Q: The target is a cupin type-2 domain-containing protein from Clonostachys, possibly just one domain of it.

Target sequence: MAAPVSVPDVIASITSHWSPHLVATTNDHDVKVVKIDGAFIWHAHQNTDELFYLISGKLTMEMEEGAALGGARAETRKILMKPGDMFNVPKGVRHRPVAEDAVIMVIEKEDTVNTGDQVDSERTRVDKDAR

Starting minibinder: SAEEALRIFESLKDPEARRAFLAANFRKHFPPGAGLSEEELRRKAEGPNGEKFLERFREYLRAKAERERRRAQ

Co-folded model of the target and the binder:
């Protein structure tokens, strides 16, 4: 029988930015908490959505939607989030979070690599199990 | 299973065999598979970050094997 996990306590224990901490699993999805600051790399999760919840701080989600054939222009959309906002990044959409001292919760399919399609990136991190 | 995959991966002594195993098995164990084909995964494992990619793959398999053990209990 598992005890509840205190998200505030996990947050207090985090010593590194961009280091996902697994706080829960439900069915085939993971719930993670991450301290973030600055910009992450552009990446996509080809076959899975990524659901963001902003706990604290400032977060802008930058997204590139595909260039039209013949148009060659990628459009960058920027979504400003406030604490308490949730935002789902659809599968296949290239994106990067850009943060100012933020804490986020991420809900996503189990076994998701944090850098998505950038599997050989130096930013790739194995989750820390905080349950 | 990730535990079986990890055991096989760690038993492979030939670097080329390890890269081939990663390329053939990454998508099976990591559902997004990053949208990469077996050929693309092989190319990345042979690329300049290949050794780090191989070590990450091992780490992910270990983490997944632990998840599987927890689920069985």
């Amino acid at each position: 029988m598992a005890a509840p996990v205190s998200v505030p306590d996990v947050i207090a224990s985090i010593t590194s930015h961009w280091s996902p901490h697994l706080v829960a699993t439900t069915n085939d999805h993971d719930v993670k908490v991450v301290k973030i600051d600055g910009a992450f790399i552009w990446h996509a999760h080809q076959n899975t959505d990524e659901l963001f919840y902003l706990i604290s701080g400032k977060l802008t989600m930058e997204m590139e939607e595909g260039a039209a054939l013949g148009g060659a222009r990628a459009e960058t959309r920027k979504i400003l989030m406030k604490p308490g906002d949730m935002f789902n990044v659809p599968k296949g959409v290239r994106h990067r979070p850009v943060a100012e001292d933020a804490v986020i919760m991420v809900i996503e399919k189990e076994d998701t690599v944090n850098t998505g399609d950038q599997v050989d990136s130096e930013r790739t991190r194995v989750d820390k199990d905080a349950r | 299973s990730a535990e079986e995959a990890l055991r096989i991966f760690e038993s492979l002594k030939d670097p080329e065999a390890r890269r081939a195993f990663l390329a053939a098995n990454f998508r099976k164990h990591f559902p997004p598979g990053a949208g990469l084909s077996e050929e693309e995964l092989r190319r990345k494992a042979e690329g300049p970050n290949g050794e780090k990619f191989l070590e990450r793959f091992r780490e992910y398999l270990r983490a997944k094997a632990e998840r599987e053990r927890r689920r069985a209990q």

A: Every effect on binding described here comes from computed structures, and none from a laboratory measurement.

Q: Is F30Y an upgrade?

A: No, it is a predicted downgrade, so the starting design stays. F30 sits in a binder loop against target D111, whereas the tyrosine lies against target V113. Binder Y60 gains packing and a backbone hydrogen bond at target D111, but loses its hold on target R125 and V126, and binder P32 leaves target T112. The added hydroxyl seems to unsettle the neighbouring contacts.

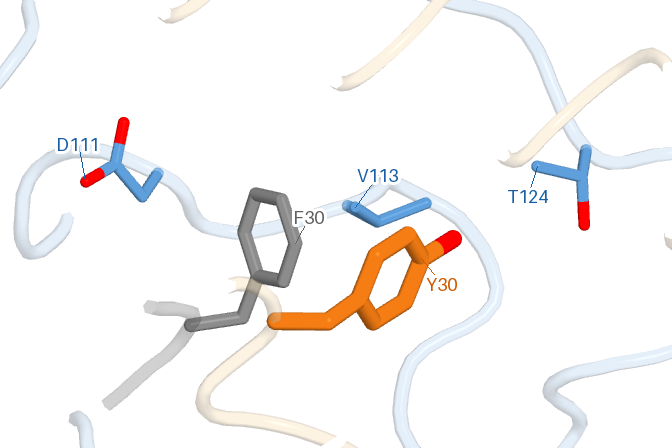
F30Y is shown near target D111, V113 and T124, with the old side chain gray, the new one orange and target residues blue. Throughout, dashed lines are the polar contacts of just the one model drawn; only those that persist from model to model count as bonds in the text.

Q: Can you tell me whether P31S+A34E damages the interface?

A: No, it likely benefits binding, and this becomes the best design so far. In the same binder loop, P31 only grazes target N47 and D111, and A34 grazes target Q46. Serine has the backbone NH that proline lacks, and S31 forms a backbone-to-backbone hydrogen bond with target D111. The longer E34 reaches target N47, packing and hydrogen bonding there. These gains appear to outweigh the loss of binder P32's contact with target T112 and binder Y60's bond to the target R125 backbone. Since the replacements arrive together, neither can take the credit alone.

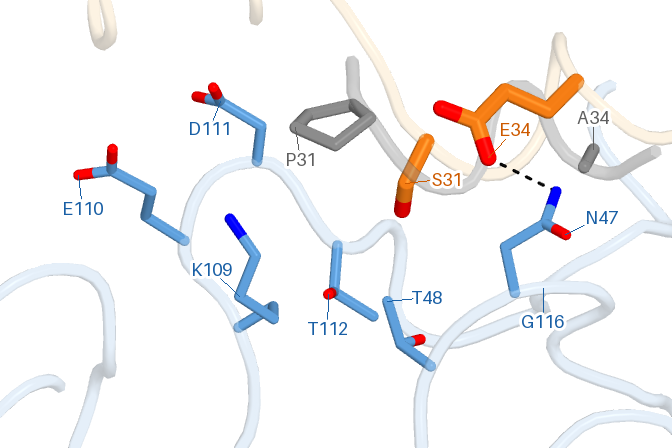
P31S+A34E is shown with target residues including N47, D111, T112 and G116.

Q: Suppose I add G35K+Y60T. What happens to binding?

A: Predicted binding drops sharply, and both replacements are discarded. In the binder loop, K35 rests against target Q46, which glycine hardly reaches. On the binder's fourth helix, however, Y60 covers target V113 and V126, while the small, polar threonine only brushes V126. Uncovering those valines is a plausible cause, though losing a flexible loop glycine could also contribute.

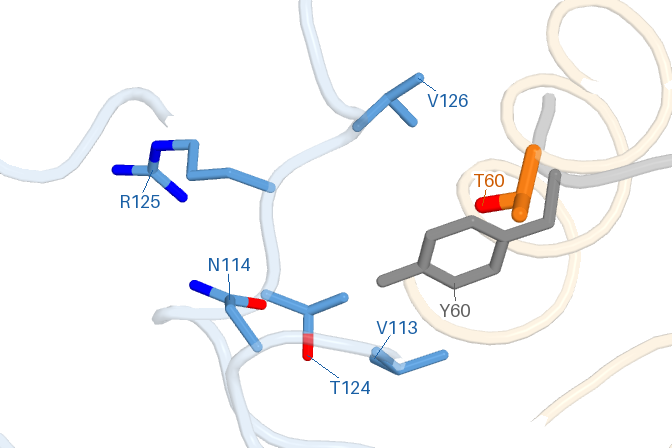
Y60T is shown with target residues including V113, T124 and V126.

Q: Is R56H an upgrade?

A: No, the prediction is a downgrade, so arginine stays. R56, on the fourth helix, packs against target T124 and hydrogen bonds to both its backbone and its side chain. Histidine keeps the packing and the backbone bond, and no longer puts a positive charge near target R125, but it misses the side-chain bond. Binder E59 and Y60 also gain packing on target V126 and T124, respectively. The lost bond may matter in this setting, but such mixed changes don't clearly explain the result.

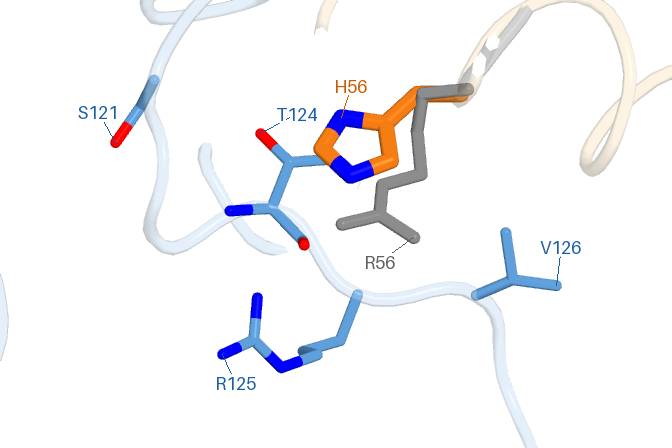
R56H is shown beside target S121, T124, R125 and V126.

Q: Does K44M damage the interface?

A: Yes, binding likely suffers badly, and lysine is kept. K44, on the binder's third helix, lies against target V119 and D120 and forms a salt bridge with D120. Methionine preserves the packing but has no charge to offer. Binder N49 also loses its bond to the target D120 backbone, and binder R67 its salt bridge with target E110. New contacts from binder Y60 to target T124 and R125 don't compensate, which suggests that the charge pair helps anchor the binder.

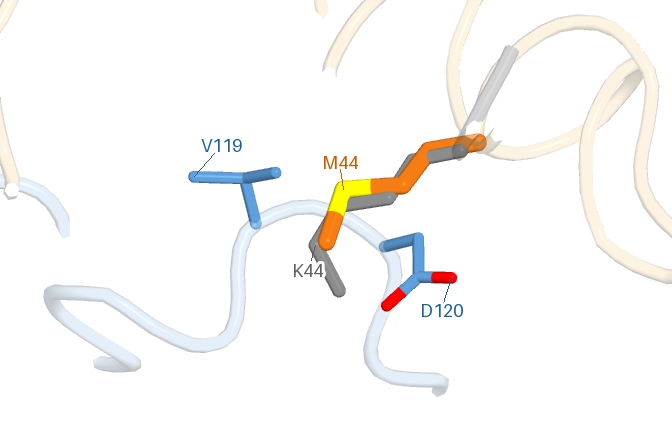
K44M is shown next to target V119 and D120.

Q: What happens to binding if I introduce E34Q?

A: Predicted binding stays about level, so E34 remains. Glutamine gives up the hydrogen bond and packing at target N47 and settles against target G116, while binder Y60 picks up contacts with target R125. Neither the negative charge nor that particular bond seems essential at this loop position.

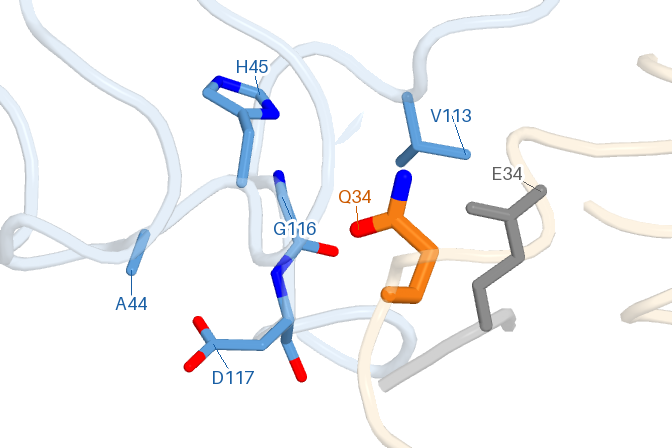
E34Q is shown near target H45, G116 and D117, with the old binder laid onto the new pose.

Q: Is K44R an upgrade?

A: No, it is predicted to be more of a sidegrade, and lysine stays. Arginine keeps the salt bridge and packing with target D120, and trades contact with target V119 for a hydrogen bond to the target D117 backbone. Set beside methionine, this points to positive charge as the important feature.

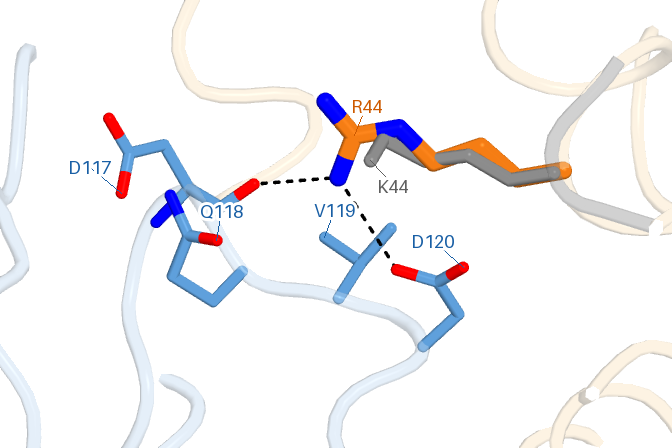
K44R is shown with target D117, Q118, V119 and D120.

Q: Would Y60I+R67Y damage the interface?

A: Yes, binding likely suffers heavily, and neither is carried forward. Isoleucine only skims target V113, T124 and V126, where tyrosine sits firmly on both valines. Further along the fourth helix, R67 forms salt bridges with target D30 and E110. The neutral Y67 abandons them and leans on target R131. Binder N49 also loses its bond to the target D120 backbone. Poorer packing and lost charge pairing could each hurt, and this design can't separate them.

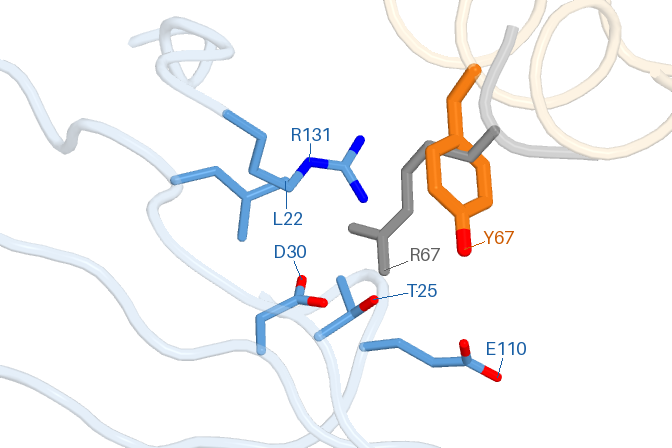
R67Y is shown with target residues including D30, E110 and R131.

Q: Say I introduce L41K. What happens to binding?

A: Predicted binding falls steeply, with no reliable placement of the binder, so leucine stays. L41, on the third helix, makes only slight contact with target V119, too little to explain the loss. It may help support the binder's own fold, or a charge may be unwelcome so near that nonpolar valine.

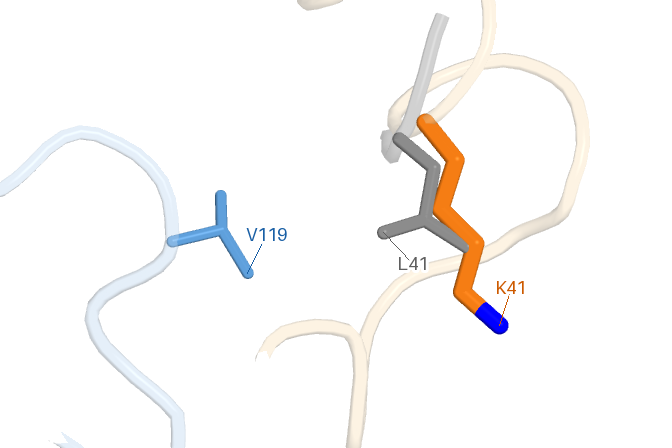
L41K is shown near target V119.

Q: Is F30N an upgrade?

A: No, it is a large predicted downgrade and is dropped. In the best design so far, F30 only lightly touches target D111 and V113, yet with asparagine the binding arrangement becomes too uncertain to read. Those light contacts don't account for that. Since tyrosine also does worse, a wholly nonpolar ring may be what holds this binder loop in shape.

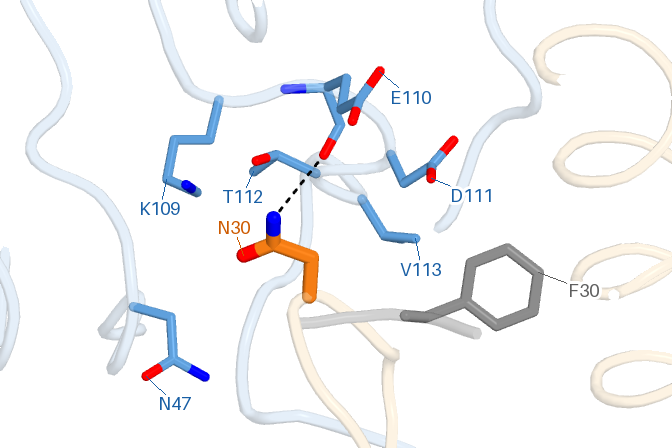
F30N is shown with target residues including N47, D111 and V113.

Q: Can you tell me whether R71K damages the interface?

A: No, binding likely holds, though without a gain arginine is retained. R71, near the end of the fourth helix, forms a salt bridge with target E110, which lysine scarcely reaches. Binder Y60 meanwhile regains its bond to the target R125 backbone. This outlying salt bridge seems dispensable, at least while the position stays positive.

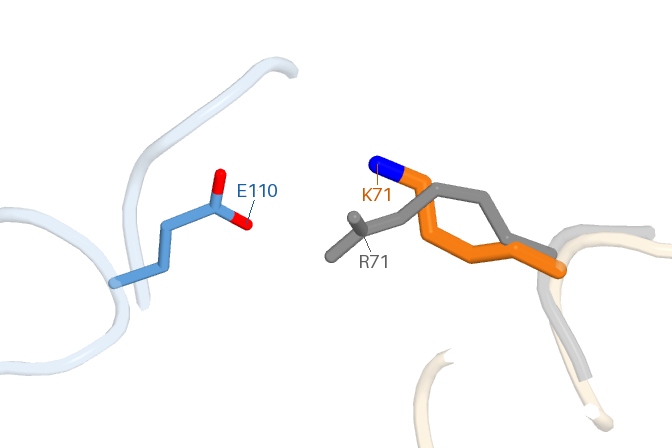
R71K is shown near target E110.

Q: What happens to binding with K44Y?

A: It is predicted to decrease greatly, and lysine stays again. Lysine's packing on target V119 and D120 and its salt bridge with D120 give way to a complex too uncertain to describe. Tyrosine is both neutral and bulky, so the result fits the idea that target D120 needs a flexible, positive partner.

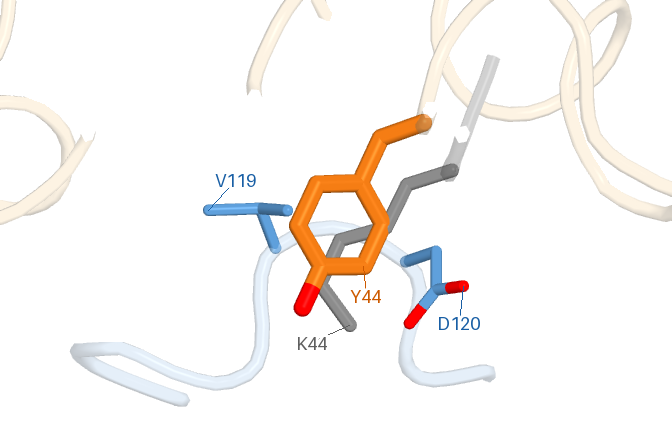
K44Y is shown with target V119 and D120.

Q: Is Y60L an upgrade?

A: Yes, it is a predicted upgrade and becomes the best design so far. Leucine covers target V113 and V126 as tyrosine does, and binder F30 now packs against V113 too, although binder N49 loses its bond to the target D120 backbone. The valines apparently don't need an aromatic partner. A compact nonpolar side chain may reach both while leaving room for F30.

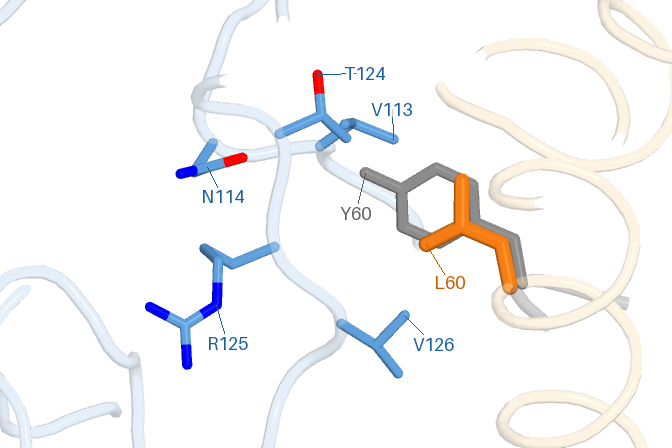
Y60L is shown with target residues including V113, T124 and V126.

Q: With L60 in place, does R56H damage the interface?

A: No, here it likely benefits binding, and this is now the best design so far. Histidine retains arginine's packing and backbone hydrogen bond at target T124 and adds packing on target E122, while binder K52 loses its salt bridge with E122. Beside L60, arginine already lacks the bond to the T124 side chain, so histidine may have less to lose. The same replacement does worse beside Y60, one helical turn away, so its value appears to depend on that neighbour.

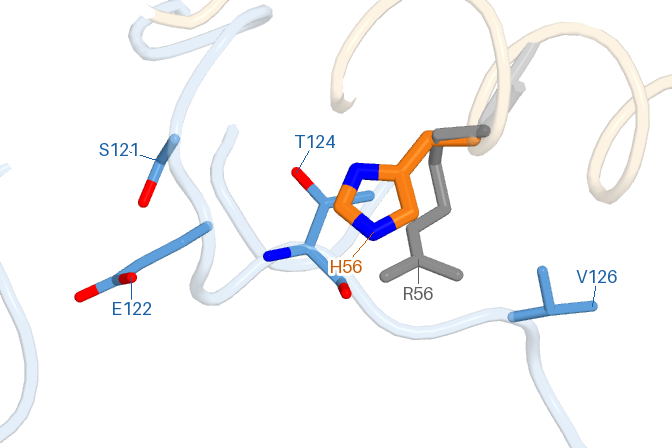
R56H is shown beside target S121, E122, T124 and V126.

Q: Suppose I introduce K44M into this version. What happens to binding?

A: Predicted binding decreases, though less drastically than before, and lysine is kept. Methionine still touches target D120 but loses the salt bridge and the packing on target V119. The lost charge pair is common to both methionine designs, making it the likeliest cause.

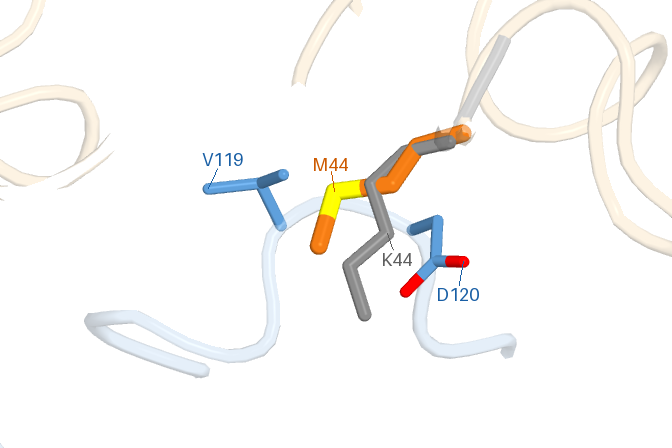
K44M is shown alongside target V119 and D120.

Q: Is L60I an upgrade?

A: No, it is a large predicted downgrade, so leucine stays. Leucine spans target V113 and V126, but isoleucine holds only V126. The two are equal in size, so shape probably decides. Isoleucine branches right next to the backbone, as threonine does, which restricts its reach and suits a helix less well.

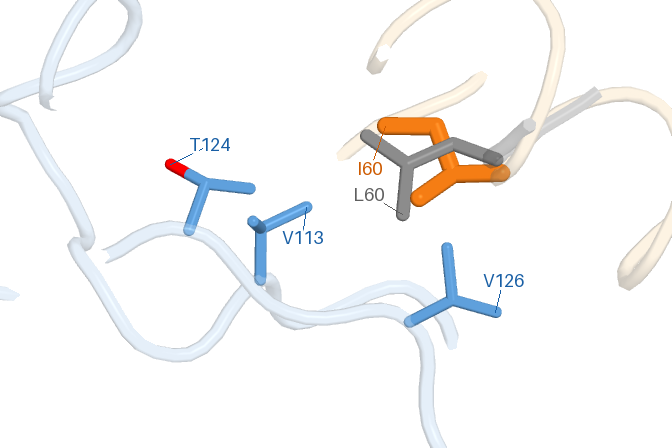
L60I is shown with target V113, T124 and V126.

Q: Which design is best overall?

A: The one carrying P31S+A34E+R56H+Y60L. It is predicted to bind far better than the start, and its interface is modelled with confidence.

Final sequence: SAEEALRIFESLKDPEARRAFLAANFRKHFSPGEGLSEEELRRKAEGPNGEKFLEHFRELLRAKAERERRRAQ

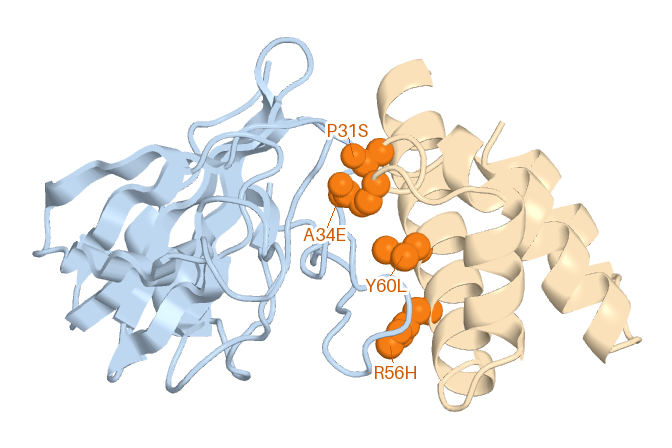
The whole final complex is shown with the target pale blue, the binder pale orange and the side chains that differ from the start as orange spheres.

Q: What does this target want from a binder?

A: The predictions favor nonpolar cover for the target's loop valines. Binder L60 spans target V113 and V126, with F30 joining at V113, while binder F26, L36 and F53 gather around target V119. They also favor lysine or arginine at binder position 44, facing target D120, and histidine at 56 against target E122 and T124 when leucine occupies 60.

In the binder loop, the favored pair is S31, whose backbone bonds to target N47 and D111, and E34, which ends up against target H45, Q46, G116 and D117. Glutamine appears tolerable at 34. Binder K64, R67, R70 and R71 pair with target D111, D30, D129 and E110, respectively, though R71 can give way to lysine and the others' individual contributions are untested.

The predictions argue against methionine or tyrosine at binder position 44, isoleucine and probably threonine at 60, tyrosine or asparagine at 30, and lysine at 41, even though that position hardly touches the target.